Researcher: The target is endoribonuclease YbeY from the Patescibacteria group: MVDVINNSHRPAPRAWPVSCRNMAHQAMKVLKIGKYDIAVTLVEPAAIKKLNKRYRKHNQVTDVLSFTYDLNKKYLNGEIIICLSQAKTQSLRRQHSLLTELQILTAHGLIHLGGYDHMIAGERRQMRVLEKKVLGKTVAEHLD

The starting nanobody, numbered sequentially, is: EVQLVESGGGLVQAGGSLRLSCVASGIQGDFDRNAWYRQPPGNERDWVATIGFDRTYLADSVKGRFTVSRDNAKNTLYLQMNSLEPEDTATYYCWDDMIIIWGQGTLVTVSS

Backbone model:
Amino acid sequence: MVDVINNSHRPAPRAWPVSCRNMAHQAMKVLKIGKYDIAVTLVEPAAIKKLNKRYRKHNQVTDVLSFTYDLNKKYLNGEIIICLSQAKTQSLRRQHSLLTELQILTAHGLIHLGGYDHMIAGERRQMRVLEKKVLGKTVAEHLD
Amino acid sequence: EVQLVESGGGLVQAGGSLRLSCVASGIQGDFDRNAWYRQPPGNERDWVATIGFDRTYLADSVKGRFTVSRDNAKNTLYLQMNSLEPEDTATYYCWDDMIIIWGQGTLVTVSS
């Protein structure tokens, strides 16, 4: 099950909920996870700053946080929190749509839910490979 | 300092119900205890339930039978357990922020 939630004050792109669910299903397939119950939530900067401070010890706004509650051989439970306004700012800087930026952030968060850590050098390369598989050819062209 | 005190365990017949409580002391302000774990006798500790940021999450084995909730005014996390099965027999623990401190837990025994 994948829940897509907008707890921001702004509308998400109209295609976002379906795109997000499709990417989550693709990510679970790539990660070989057969059962899952996850949520992807859009929030305001204040909410994600509070979470970043509490759980990552950084008192600042960030673009995406992932929380894995259960990852075992049979099941994945967790959630991804995305700051919609930060994603908008990044999309303008990177010169692609807000939808494309949200897709990139979601793919990144999904691979993290699967237990990968981009701060570990060997896993960083592996994460990028997996992100490209989740995003597909067209959207993956916008990575970095 | 933080102390986590779980309560509400006991002996119950299969099909019965129990409500577990977890109270924290020594914390001022926002307190976000949000998860339950359990350790069956002779086994490893398993995740049971989490209150996430916008919904709750439950282990597949307890979906439809257990409910997790929080009363912020009382700084209390709850686990409502219905339709209990012998496989639910375990010591139940609550958790806040990360796996750092475990209390004594509360024992739940479900008899056939």

Modeller: All structures and effects of substitutions here are computed predictions, not measurements.

Researcher: Binder Y57, in CDR2, rests against target Y69, G78 and E79. Can you tell me whether Y57K damages the interface?

Modeller: Yes, binding likely suffers badly, and the variant cannot be placed reliably on the target. A flexible, charged lysine probably cannot replace the ring's packing.

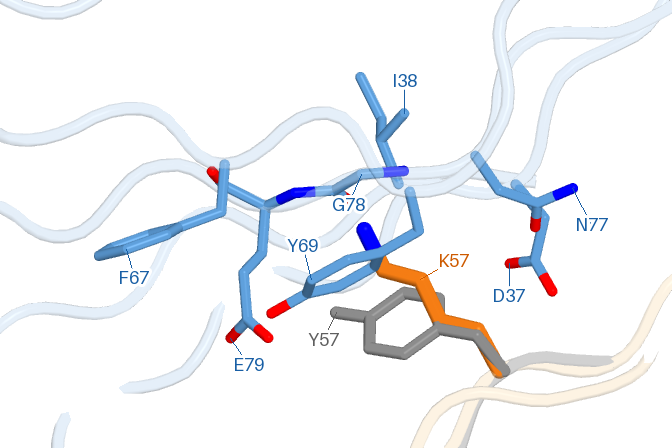
Y57K is laid onto the earlier pose, with the old side chain gray, the new one orange and target residues, including Y69, G78 and E79, blue. The close-ups each come from a single predicted structure, whose polar contacts are dashed; the text follows the consensus of the predictions, so the two can differ.

Researcher: With Y57I in that same spot, does the binder hold on any differently?

Modeller: Yes, its predicted hold is far weaker, again with no dependable pose. Hydrophobicity alone seems insufficient, and the starting design remains the current lead.

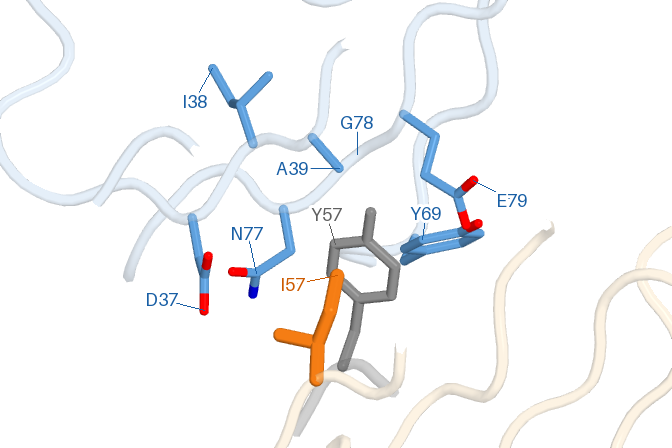
Y57I is shown with target Y69, G78 and E79.

Researcher: Binder T50 touches target Y69, binder D54 hydrogen-bonds to target N7, and I100 in CDR3 has no steady partner. Where does T50N/D54Y/I100N land relative to the current lead?

Modeller: Above it in the predictions, so all three are kept. N50 still meets target Y69, and N100 has no lasting contact. Y54 spreads over target N7, T41, V43 and I81, with a backbone hydrogen bond to E79. Covering that partly hydrophobic strand surface may help, but contacts also shift elsewhere, and no single substitution can take the credit.

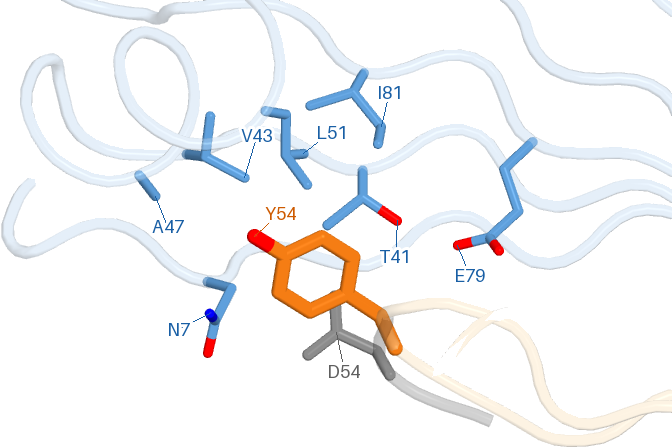
D54Y is shown with target N7, T41, V43 and I81.

Researcher: Binder F53 sits among target L51, Y55, F67, E79 and I81, with a backbone hydrogen bond to E79. Does F53G harm the interface?

Modeller: Yes, predicted binding falls sharply, and no trustworthy pose emerges. Removing the ring probably empties a largely hydrophobic pocket between helix and strands.

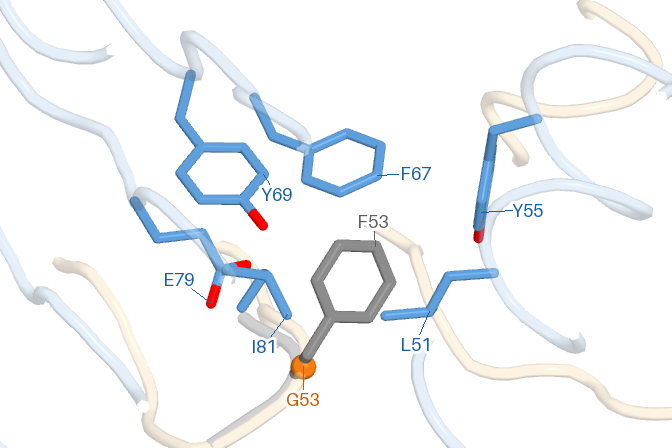
F53G is shown with target L51, Y55, F67 and I81.

Researcher: Binder Y57 now lies against target D37, Y69, G78 and E79 and hydrogen-bonds to the G78 backbone. Does Y57F change the hold?

Modeller: Yes, it is predicted to hold better and becomes the current lead. F57 keeps those neighbours without the hydrogen bond, suggesting that the ring matters more than the hydroxyl. Elsewhere, binder D60 gains a salt bridge to target K35, while the binder's links to target T68 and K74 drop away.

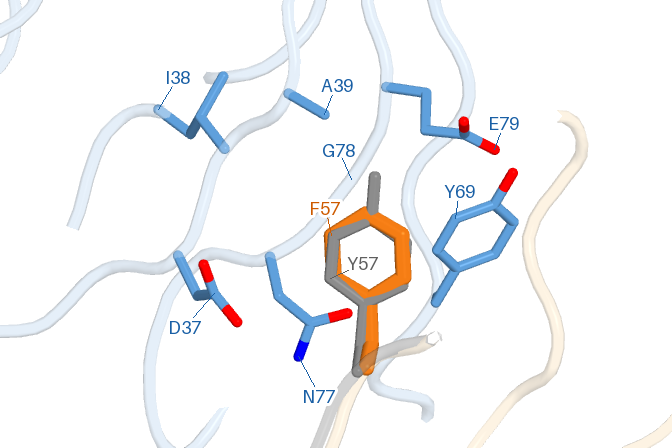
Y57F is shown with target D37, Y69, G78 and E79.

Researcher: Where does F57L, replacing the ring on that same patch, fall against the current lead?

Modeller: Below it, as modelled, so F57 stays. Leucine only grazes target D37 and N77, and binder R55 loses contact with target I5. A flat ring apparently fits here better than a branched chain.

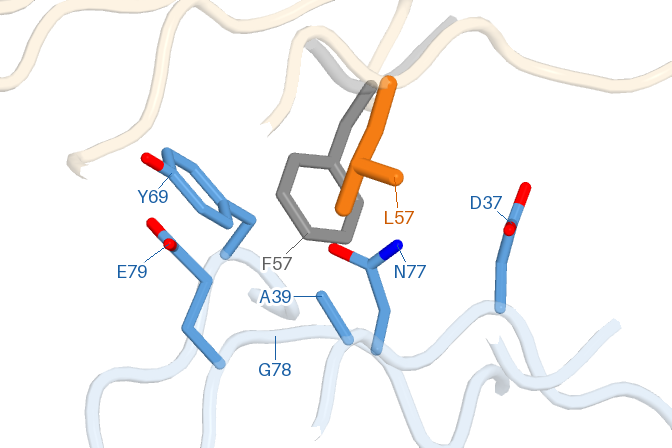
F57L is shown with target D37, Y69 and N77.

Researcher: Binder F31, in CDR1, has no consistent target contact. Is F31T damaging?

Modeller: No, it likely benefits binding and is carried forward. T31 just brushes target R54, while binder W47 gains packing against target Y69 and D70, and binder F57 against target A39. The effect may be indirect, since threonine's own contact hardly explains it.

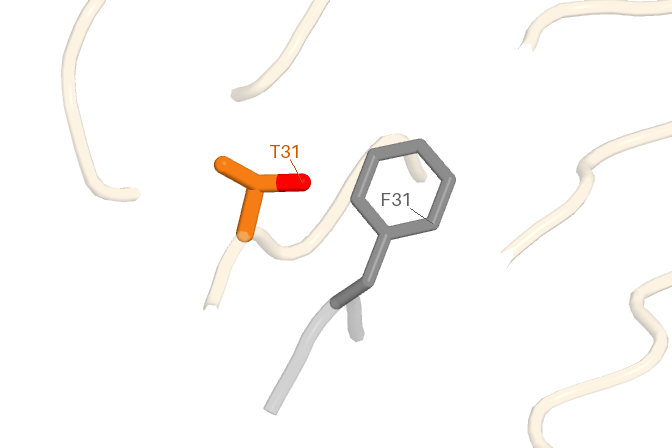
F31T is shown with the old binder laid onto the new pose and no target residue near enough to draw.

Researcher: Binder M98, in CDR3, leans on target R54 and Y55. If we swap in M98N, is the grip any different?

Modeller: Yes, the predicted grip improves, making this the current lead. N98 retains only the contact with target R54. A small polar amide may suit that charged neighbour better, though the contacts leave the reason unclear.

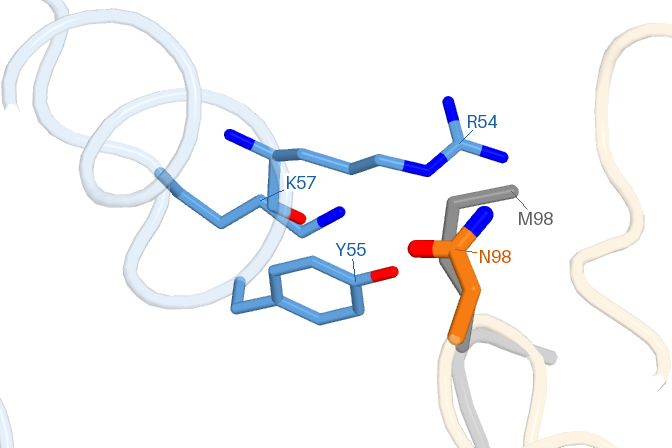
M98N is shown with target R54, Y55 and K57.

Researcher: Binder F53 now nestles against target L51, Y55, F67 and E79. Where does F53Y rank?

Modeller: Below the current lead, by prediction. Tyrosine keeps those contacts and adds target I81, so lost packing is not the explanation. Its hydroxyl may be costly to bury in mostly hydrophobic surroundings.

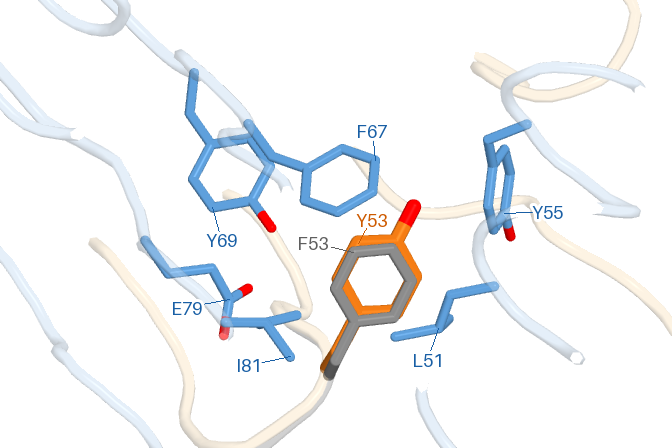
F53Y is shown with target L51, Y55, F67 and I81.

Researcher: Binder R55, in CDR2, forms salt bridges with target D3 and D37 and touches A39. Would R55V hurt the interface?

Modeller: Yes, binding likely suffers greatly. Valine touches target A39 and E79, but the salt bridges vanish, and binder W47 slips off target Y69 and D70. The paired aspartates probably need a long, positively charged partner.

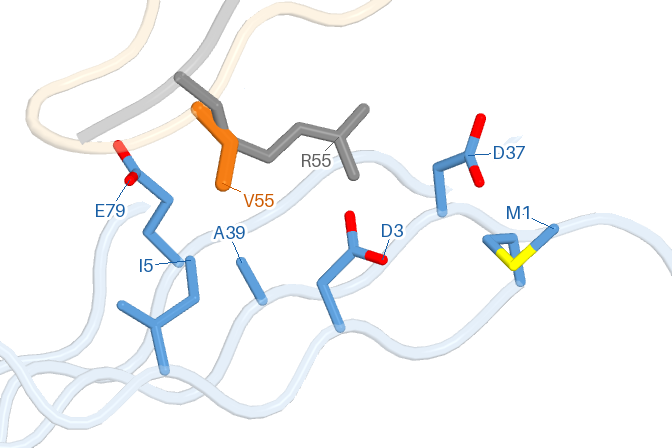
R55V is shown with target D3, D37, A39 and E79.

Researcher: Binder G29 skims target R54, binder F53 occupies its pocket, and binder L58 lightly touches target Y75 and N77. Does G29S/F53Y/L58N alter the hold?

Modeller: Yes, it is expected to lose much of its hold. S29 and N58 remain marginal contacts. Y53 adds a hydrogen bond to target Y55, while binder D32 loses its own. F53Y alone is a milder setback, so the other substitutions probably contribute, though their shares cannot be separated.

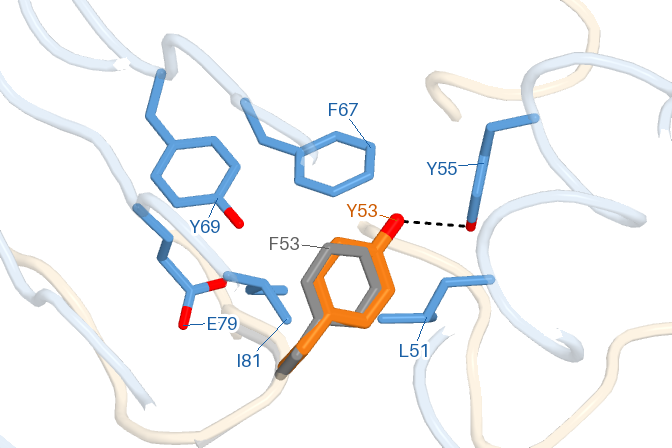
F53Y, from the combined variant, is shown with target L51, Y55, F67 and E79.

Researcher: Binder F53 still contacts target L51, Y55, F67 and E79. Where does F53G land when made in the current lead?

Modeller: Far below it in predicted binding. This time there is a pose, which keeps the backbone hydrogen bond to target E79 but lacks the pocket packing. That points to the ring as the important part.

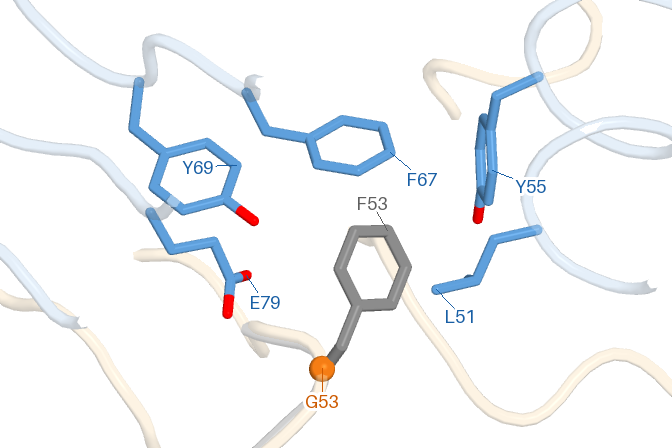
F53G is shown with target L51, Y55, F67 and E79.

Researcher: Binder N98 rests on target R54. Does N98Q weaken the interface?

Modeller: Yes, binding likely suffers, so N98 stays. Glutamine keeps that contact and adds a hydrogen bond to the target R54 backbone, but binder D32 stops packing against target Y55. The longer chain may disturb the local fit, which would also suit methionine faring worse than asparagine.

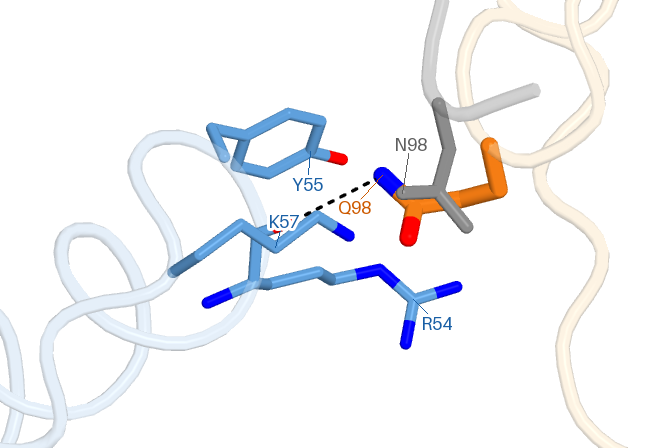
N98Q is shown with target R54, Y55 and K57.

Researcher: Binder L58, in CDR2, only grazes target Y75 and N77. Does the binder hold differently with L58P?

Modeller: Yes, its modelled hold is far poorer. P58 has no stable target contact, although new contacts appear elsewhere. Proline restricts the backbone and lacks an amide hydrogen, so it may distort the segment carrying binder F57.

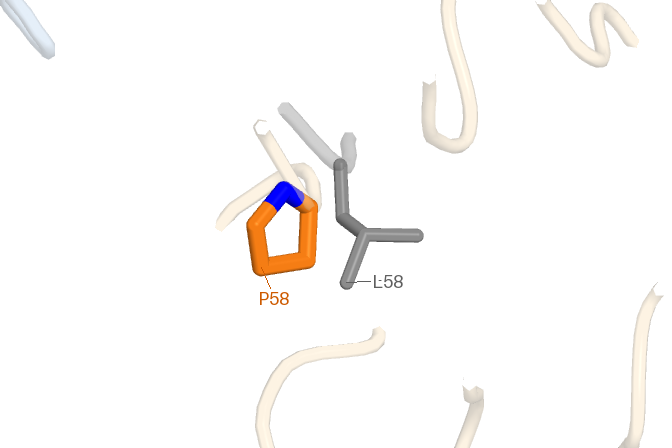
L58P is shown with no target residue close enough to draw.

Researcher: Binder G52 brushes target Y69 and E79, binder R55 pairs with target D3 and D37, and binder F57 covers the patch around target G78. Where does G52V/R55V/F57I land?

Modeller: Far below the current lead in the predictions, with no reliable pose. R55V and isoleucine at 57 each fare badly separately, so losing both charge and ring is a plausible cause. The effect of G52V itself is unknown.

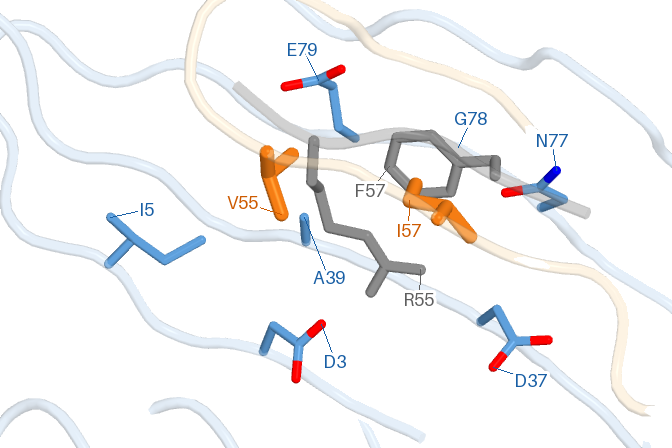
F57I and R55V are shown with target D3, D37, A39, G78 and E79.

Researcher: Which design is best overall?

Modeller: The one carrying F31T/T50N/D54Y/Y57F/M98N/I100N. It has a confidently modelled interface and is predicted to bind far better than the start: EVQLVESGGGLVQAGGSLRLSCVASGIQGDTDRNAWYRQPPGNERDWVANIGFYRTFLADSVKGRFTVSRDNAKNTLYLQMNSLEPEDTATYYCWDDNINIWGQGTLVTVSS

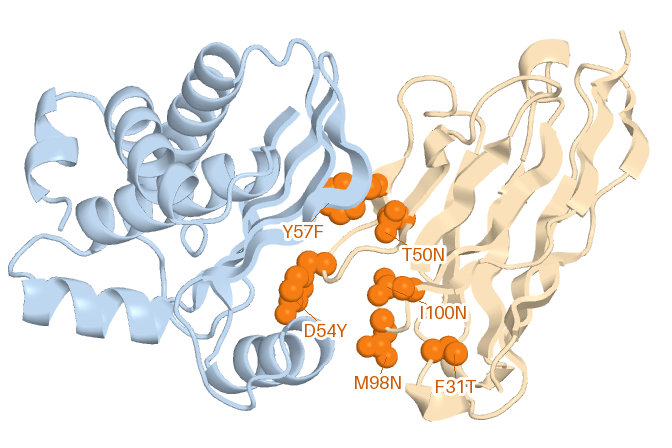
The final complex shows the target in pale blue and the binder in pale orange, with side chains that differ from the start as orange spheres.

Researcher: What does this target want from a binder?

Modeller: The predictions favor an interface carried by CDR2. They prefer phenylalanine at 53 against target L51, Y55 and F67, arginine at 55 beside target D3 and D37, and phenylalanine at 57 over target Y69, G78 and E79. Tyrosine at 54 covers target T41, V43 and I81, although its benefit is never isolated. At the edges, they favor small polar residues, threonine at 31 and asparagine at 98.

They disfavor removing the ring or adding a hydroxyl at binder positions 53 and 57, trading the charge at 55 for valine, lengthening 98, or putting proline at 58. An extra hydrogen bond does not by itself mean better predicted binding.